Mutating a minibinder against bacterial thioredoxin

The starting design is a helical minibinder of 91 residues, modelled against a patch of loops on bacterial thioredoxin. Every structure and outcome here is computed, and none comes from a measurement.

Target sequence: MAVIELTKQNFQSEVAESKEKVLIDFWASWCGPCRMVSPIVDEIAEESPAGVKVCKVNVDEQPELAQQFQVMSIPTLLVMKDGKPVASSVGARPKQFIVKMIEEA

Starting binder sequence: SSEAVRLAREYLREGRSLEEVVRRLARELGGGDSPRAVGRAFARSLSPRERRVLERRIGFAAVLEDPDASDETIVKAVAWALRLLFRLFRQ

The predicted pose of the binder on its target:
Amino acid sequence: MAVIELTKQNFQSEVAESKEKVLIDFWASWCGPCRMVSPIVDEIAEESPAGVKVCKVNVDEQPELAQQFQVMSIPTLLVMKDGKPVASSVGARPKQFIVKMIEEA
Amino acid sequence: SSEAVRLAREYLREGRSLEEVVRRLARELGGGDSPRAVGRAFARSLSPRERRVLERRIGFAAVLEDPDASDETIVKAVAWALRLLFRLFRQ
Repeated sequence: MAVIELTKQNFQSEVAESKEKVLIDFWASWCGPCRMVSPIVDEIAEESPAGVKVCKVNVDEQPELAQQFQVMSIPTLLVMKDGKPVASSVGARPKQFIVKMIEEA
Repeated sequence: SSEAVRLAREYLREGRSLEEVVRRLARELGGGDSPRAVGRAFARSLSPRERRVLERRIGFAAVLEDPDASDETIVKAVAWALRLLFRLFRQ
């Protein structure tokens, strides 16, 4: 499954109206730890554990989305379910941590 | 909190862009006219605790040492660092 690039324009349909859990990776190009997390998020998207939809938000291009969820550290991984945030983590985390967070949400 | 954090709070409250905030801080922190020089001056102004938080949360020192980082990238990183410190230490 391909990673979806989120914008203000597609957030409602891709996240708020999603029937699947959605994992959102908030990132920026200048963020060193984000470079560690990005390939892990890509692997999760390819494997689609628990049927999760995987999205990314570039906080420099989508500051309003980052503000909406009060994202102040990057990377931030957010799990959405039924249009509501249900789990999150901050900082670089190993893949098994992220997969477990998705499963348990 | 540092003088940079107090000034950044005021500038952001005024609705200024992150880039404007960083440029104004260049004058207040005595940095040169380059974003990298401003970033280094900002880093020197930090307390040990603030420095540890920025390193853990965003790897801040690395962006200042990255020769491939553009001026725009440095400005955005400093601006994000200021917003983070404001949120965490503004009590």

The binder's sixth helix supplies most of the interface. Its Trp80 lies against the target's Trp30, Val59, Val71, Met72 and Ile74 and hydrogen bonds to the Met72 backbone. Binder Ile58, Val63, Thr73 and Ala77 also gather around target Trp30, with Ile58 reaching Ile74 as well. Binder Arg83, Leu84 and Arg87 meet target Met72, binder Lys76 rests against target Asp60, and binder Arg57 hydrogen bonds to target Ser73.

Would mutating the binder's tryptophan 80 to threonine make it bind better or worse than the starting design? Worse, by prediction. The variant cannot be placed reliably on the target, so its contacts are unknown. Threonine is probably too small to cover the nonpolar surface that the rings occupy between target Trp30, Val59 and Met72. Tryptophan stays.

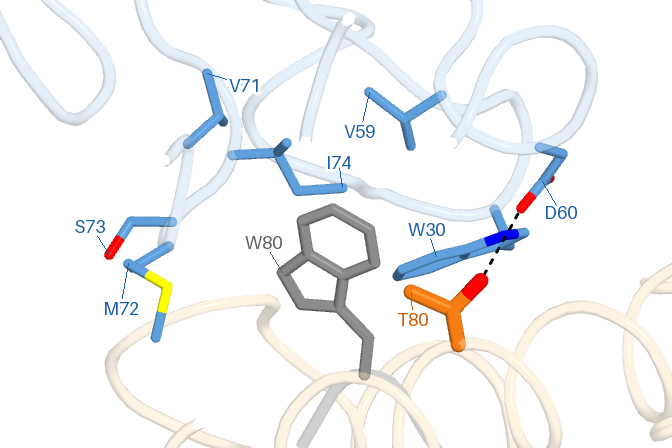
Tryptophan 80 to threonine, with the old side chain gray, the new one orange and target residues blue, including Trp30, Val59 and Met72. In every panel, a dashed line is a polar contact in that particular model; the discussion ignores those that don't recur across predictions.

Does mutating threonine 73 to phenylalanine together with arginine 87 to tyrosine make this a weaker binder? Yes, it is predicted to be weaker, and both mutations are dropped. The original residues touch target Trp30 and Met72, respectively. With aromatic rings at both sites, no trustworthy bound arrangement emerges, and neither mutation can be blamed alone.

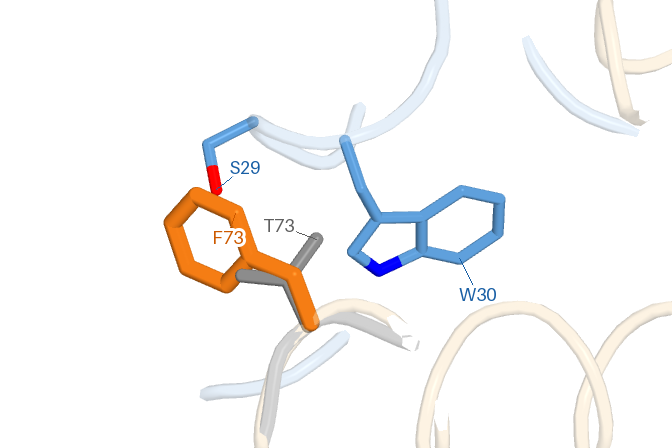
Threonine 73 to phenylalanine, beside target Ser29 and Trp30.

Would arginine 83 to lysine be a step backward? No, in the predictions it is more like standing still, and arginine stays. Lysine keeps the positive charge but gives up the contact with target Met72 and finds no lasting replacement, which suggests that this contact contributes little.

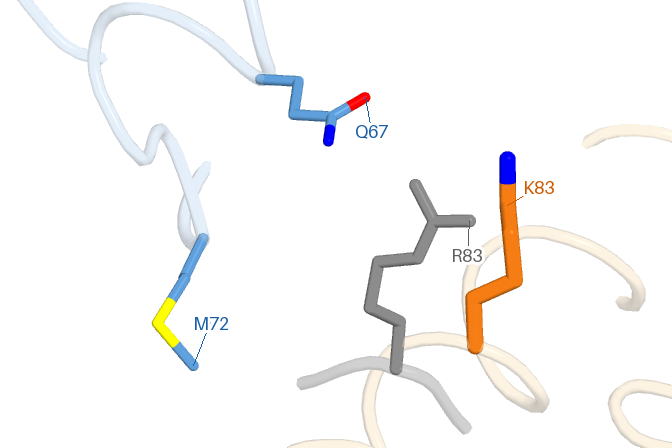
Arginine 83 to lysine, with target Gln67 and Met72.

Would the lysine 76 to arginine variant bind better or worse than the best design so far, still the starting one? Neither; predicted binding is about the same, so lysine remains. Either positive side chain could suit the acidic target Asp60 that lysine touches, but the variant's placement is too uncertain to show what arginine does.

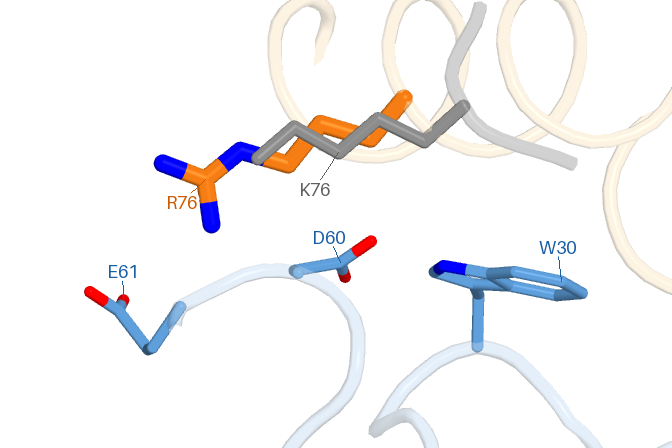
Lysine 76 to arginine, with target Trp30, Asp60 and Glu61.

Does leucine 84 to isoleucine weaken the binder? No, it strengthens predicted binding, and this variant becomes the best design so far. Leucine rests against target Met72, whereas isoleucine only grazes it. The side chain remains nonpolar and equal in size but branches nearer the backbone. That shape may fit better, though the lighter contact does not itself explain the gain.

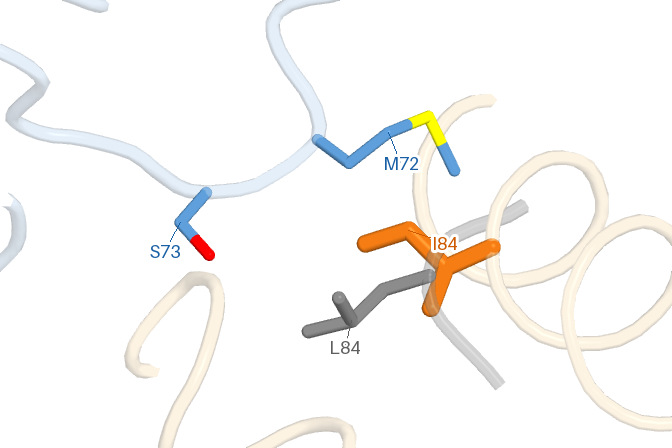
Leucine 84 to isoleucine, near target Met72 and Ser73.

Would isoleucine 58 to methionine set the binder back? Yes, modelled binding worsens, and isoleucine is retained. From the fourth helix it touches target Trp30 and Ile74, while the methionine variant has no dependable position on the target. A compact, branched side chain may support these neighbours better than a long, flexible one.

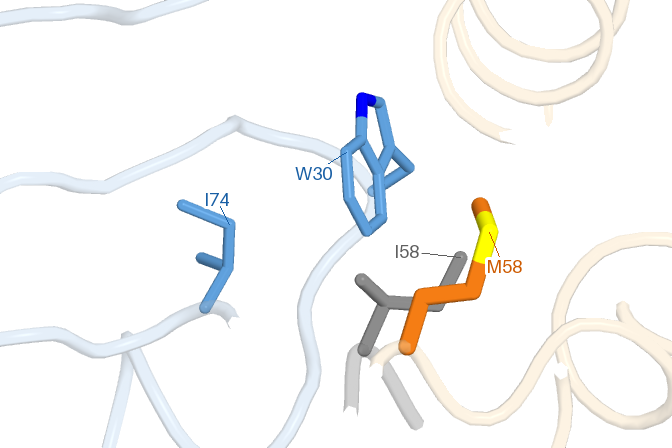
Isoleucine 58 to methionine, beside target Trp30 and Ile74.

Would the lysine 76 to tyrosine variant bind better or worse than the best design so far? It is predicted to bind worse and is set aside. Lysine lies against target Asp60, but where tyrosine would sit is unresolved. Since arginine is tolerated here, the lost positive charge or the bulky ring is a plausible cause.

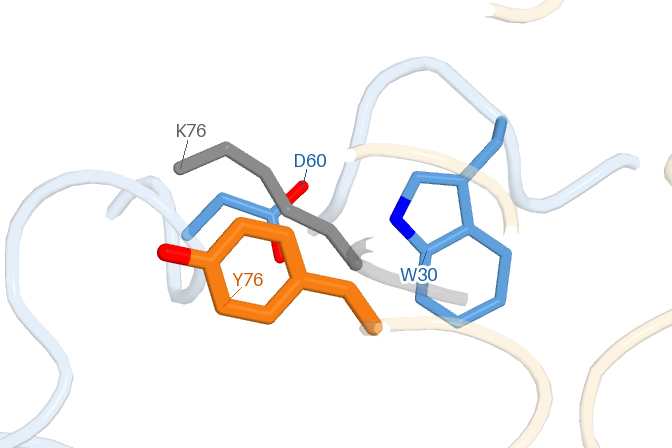
Lysine 76 to tyrosine, with target Trp30 and Asp60.

Does alanine 69 to leucine make a weaker binder? No, a stronger one by prediction, and the mutation is carried forward. Alanine, in the loop before the sixth helix, has no persistent target contact, whereas leucine reaches target Trp30. The binder also shifts: its Asp66 gains a salt bridge to target Arg35, and its Trp80 leaves target Val71, meets target Ala66 and recovers the starting design's hydrogen bond to the Met72 backbone. Both the added nonpolar cover on Trp30 and the new seating may contribute.

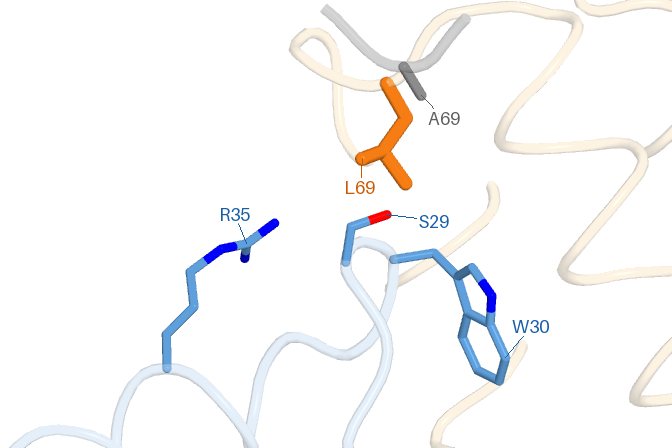
Alanine 69 to leucine, with target Ser29, Trp30 and Arg35.

Would alanine 77 to leucine be a step backward? Yes, predicted binding worsens greatly, so alanine stays. Both side chains touch target Trp30, but with leucine, binder Arg57 loses its hydrogen bonds to target Ser73 and the Ile74 backbone, and binder Trp80 loses its bond to the Met72 backbone. The extra bulk seems to wedge the binder away from that target loop.

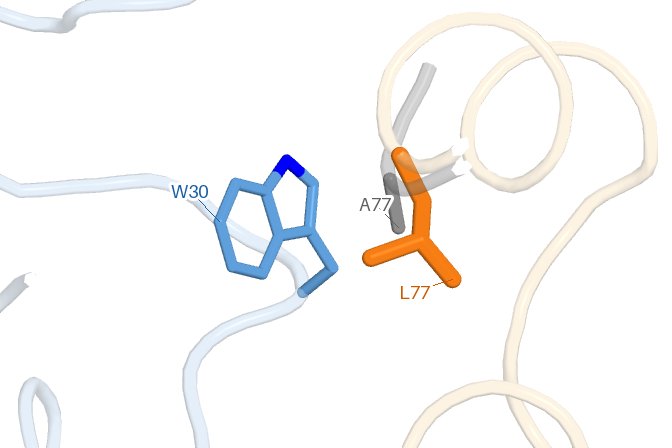
Alanine 77 to leucine, beside target Trp30.

Would the tryptophan 80 to phenylalanine variant bind better or worse than the best design so far? Better, as computed, and it takes over that role. Phenylalanine keeps the contacts with target Trp30 and Val59, gives up those with Ala66 and Met72, and lacks the ring nitrogen that donates the hydrogen bond. Taken with the threonine result, this suggests that a sizeable nonpolar ring matters more here than that bond, although the contacts leave open why the smaller ring is preferred.

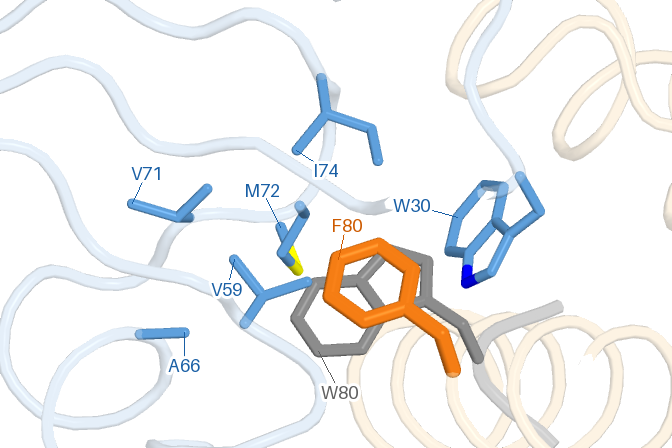
Tryptophan 80 to phenylalanine, among target residues including Trp30, Val59, Ala66 and Met72.

Does threonine 73 to glutamate, combined with alanine 79 to lysine, weaken binding? No, binding is expected to strengthen, and both mutations are kept. Binder position 73 trades a contact with target Trp30 for a hydrogen bond to target Ser29, a good polar partner for a carboxylate. Position 79, also in the sixth helix, has no regular target contact before or after. The new bond is an appealing explanation, but no variant separates the two mutations.

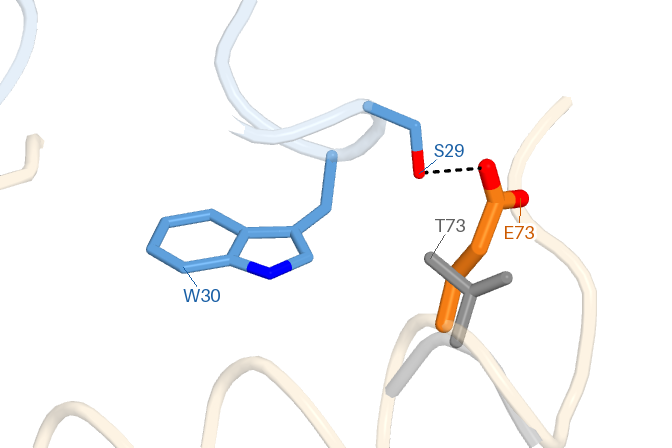
Threonine 73 to glutamate, beside target Ser29 and Trp30.

Would alanine 77 to tryptophan cost the binder ground? Yes, computed binding worsens, and the mutation is discarded. Tryptophan touches target Trp30 as alanine does, but binder Val63 loses its own contact with that residue. As with leucine, a larger side chain here appears to crowd out interactions elsewhere.

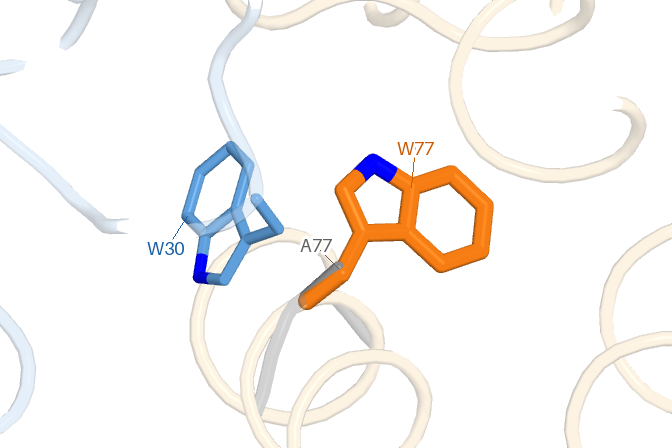
Alanine 77 to tryptophan, beside target Trp30.

Would the leucine 69 to phenylalanine variant bind better or worse than the best design so far? Worse, the prediction says, so leucine stays. Phenylalanine keeps the contact with target Trp30 and adds one with target Arg35. Touching more of the target does not ensure a better fit, and the flat, rigid ring may suit this space less well than leucine.

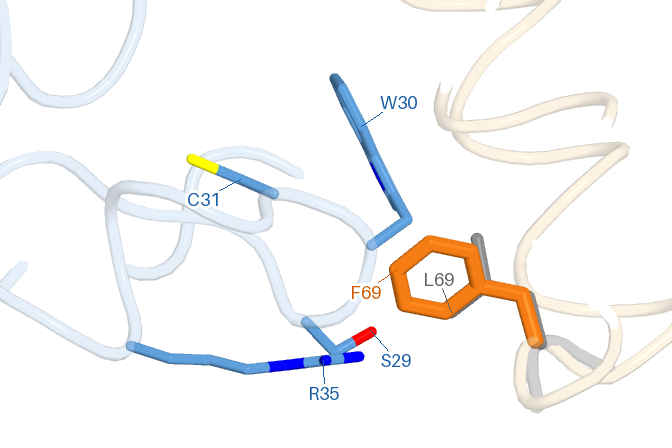
Leucine 69 to phenylalanine, with target Ser29, Trp30, Cys31 and Arg35.

Does isoleucine 84 to tryptophan make the binder weaker? Yes, weaker as modelled, and isoleucine remains. Where isoleucine touches only target Met72, tryptophan also spreads across target Ala66, Gln67, Gln70 and Val71 and hydrogen bonds to the Val71 backbone. Meanwhile, binder Arg87 loses touch with Met72. That loss, or the cost of fitting a large ring beside polar residues, may outweigh the additions.

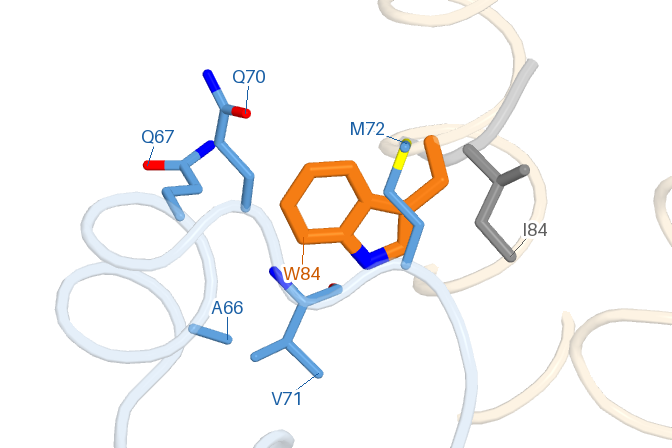
Isoleucine 84 to tryptophan, with target Ala66, Gln67, Gln70, Val71 and Met72.

Would alanine 43 to leucine be a setback? No, predicted binding stays about level, and the mutation is not adopted. This position in the binder's third helix has no sustained contact with the target in either form, which is consistent with the lack of effect.

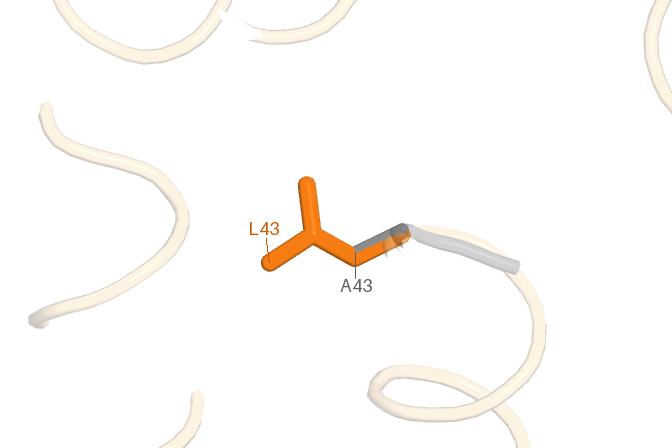
Alanine 43 to leucine, with no target residue near enough to draw.

Would the arginine 83 to isoleucine variant bind better or worse than the best design so far? Neither; the two are predicted to bind about equally, and arginine stays. By now it only brushes target Val59 and Pro63, and isoleucine makes no consistent contact. Together with the lysine result, this implies that position 83 adds little to the interface.

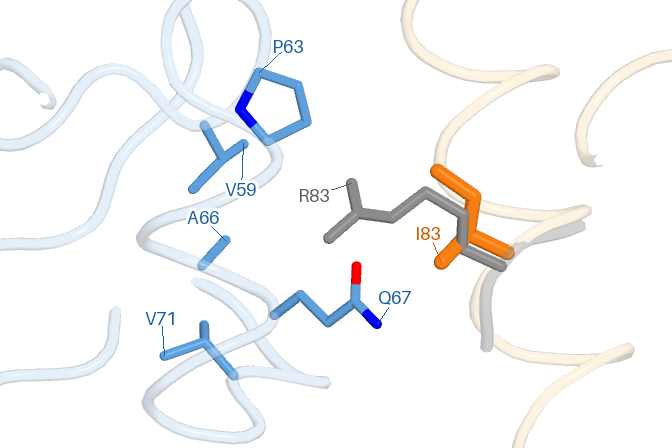
Arginine 83 to isoleucine, with target residues including Val59, Pro63 and Gln67.

Does alanine 26 to glycine make a weaker binder? No, the variant is computed to be stronger and becomes the best design so far. Neither residue engages the target steadily from this site in the second helix, so contacts offer no explanation. Removing the methyl group might subtly change how the binder's helices settle together, but that is conjecture.

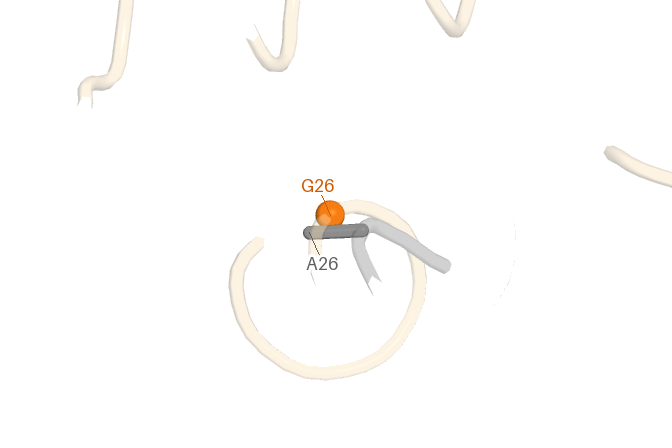
Alanine 26 to glycine, with no target residue close enough to show.

Would valine 63 to phenylalanine plus glutamate 73 to tyrosine be a step backward? Yes, a large one in predicted binding, and neither is kept. Phenylalanine, in the fifth helix, touches target Trp30 as valine does. Tyrosine lies against target Ser29 and Trp30 without glutamate's hydrogen bond, while binder Arg57 gains a bond to the target Met72 backbone. Crowding around Trp30 or the lost Ser29 bond could be responsible, and the two mutations' effects cannot be separated.

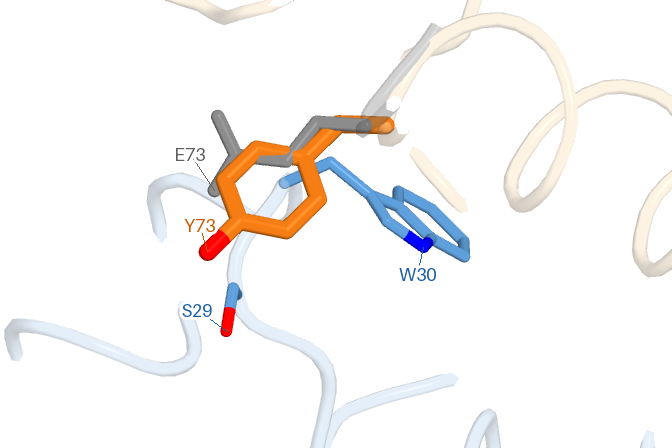
Glutamate 73 to tyrosine, beside target Ser29 and Trp30.

Would the leucine 69 to tryptophan variant bind better or worse than the best design so far? Far worse, by prediction, so leucine is retained. Tryptophan keeps the contact with target Trp30 and reaches target Arg35, but binder Asp66 loses its salt bridge to that arginine. Position 69 appears to have a preferred size: alanine falls short, leucine fits, and aromatic rings intrude on Arg35.

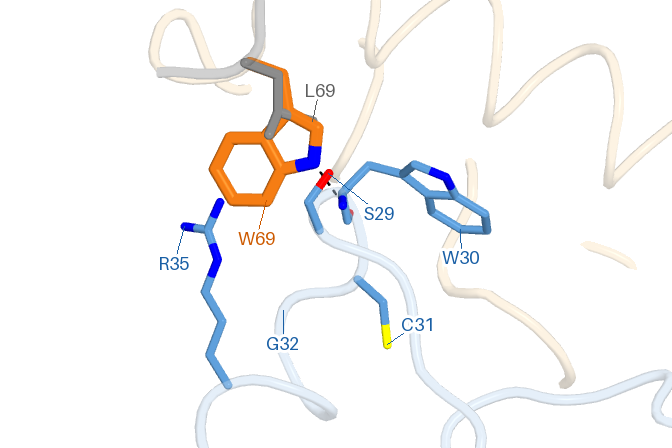
Leucine 69 to tryptophan, with target residues including Trp30, Gly32 and Arg35.

The best design overall combines alanine 26 to glycine, alanine 69 to leucine, threonine 73 to glutamate, alanine 79 to lysine, tryptophan 80 to phenylalanine and leucine 84 to isoleucine. It is predicted to bind far better than the starting design, and its interface is modelled with confidence.

Final binder sequence: SSEAVRLAREYLREGRSLEEVVRRLGRELGGGDSPRAVGRAFARSLSPRERRVLERRIGFAAVLEDPDLSDEEIVKAVKFALRILFRLFRQ

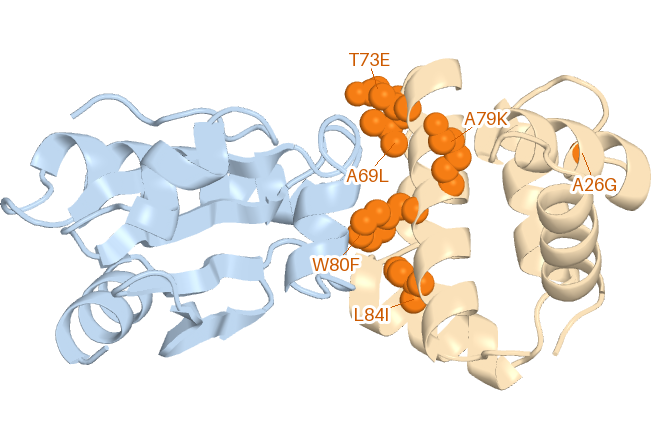
The whole final complex, with the target pale blue, the binder pale orange and side chains that differ from the start as orange spheres.

Above all, the predictions favor a close nonpolar fit around target Trp30, supplied by binder Ile58, Val63, Leu69, Ala77 and Phe80. Among the side chains tried, this means branched aliphatic ones at 58 and 69, a very small one at 77, and at 80 a phenyl ring that also reaches target Val59. Binder Ile84, Arg87 and Leu88 cover target Met72, with isoleucine preferred at 84.

Polar partners complete the modelled interface. Binder Arg57 hydrogen bonds to target Ser73 and, backbone to backbone, to target Ile74. Binder Asp66 pairs with target Arg35, binder Glu73 bonds to target Ser29, and a positive side chain at binder position 76 appears to suit target Asp60. Binder positions 43 and 83 tolerate the mutations tried, while Gly26 is favored for reasons the contacts do not reveal.

The predictions argue against bulk at binder position 77, aromatic rings at 69, 76 or 84, methionine at 58 and threonine at 80. Rings at 73 also fare poorly, though they appear only alongside other mutations. On this target, enlarging a side chain that already touches the surface tends to lower predicted binding, even when it adds contacts.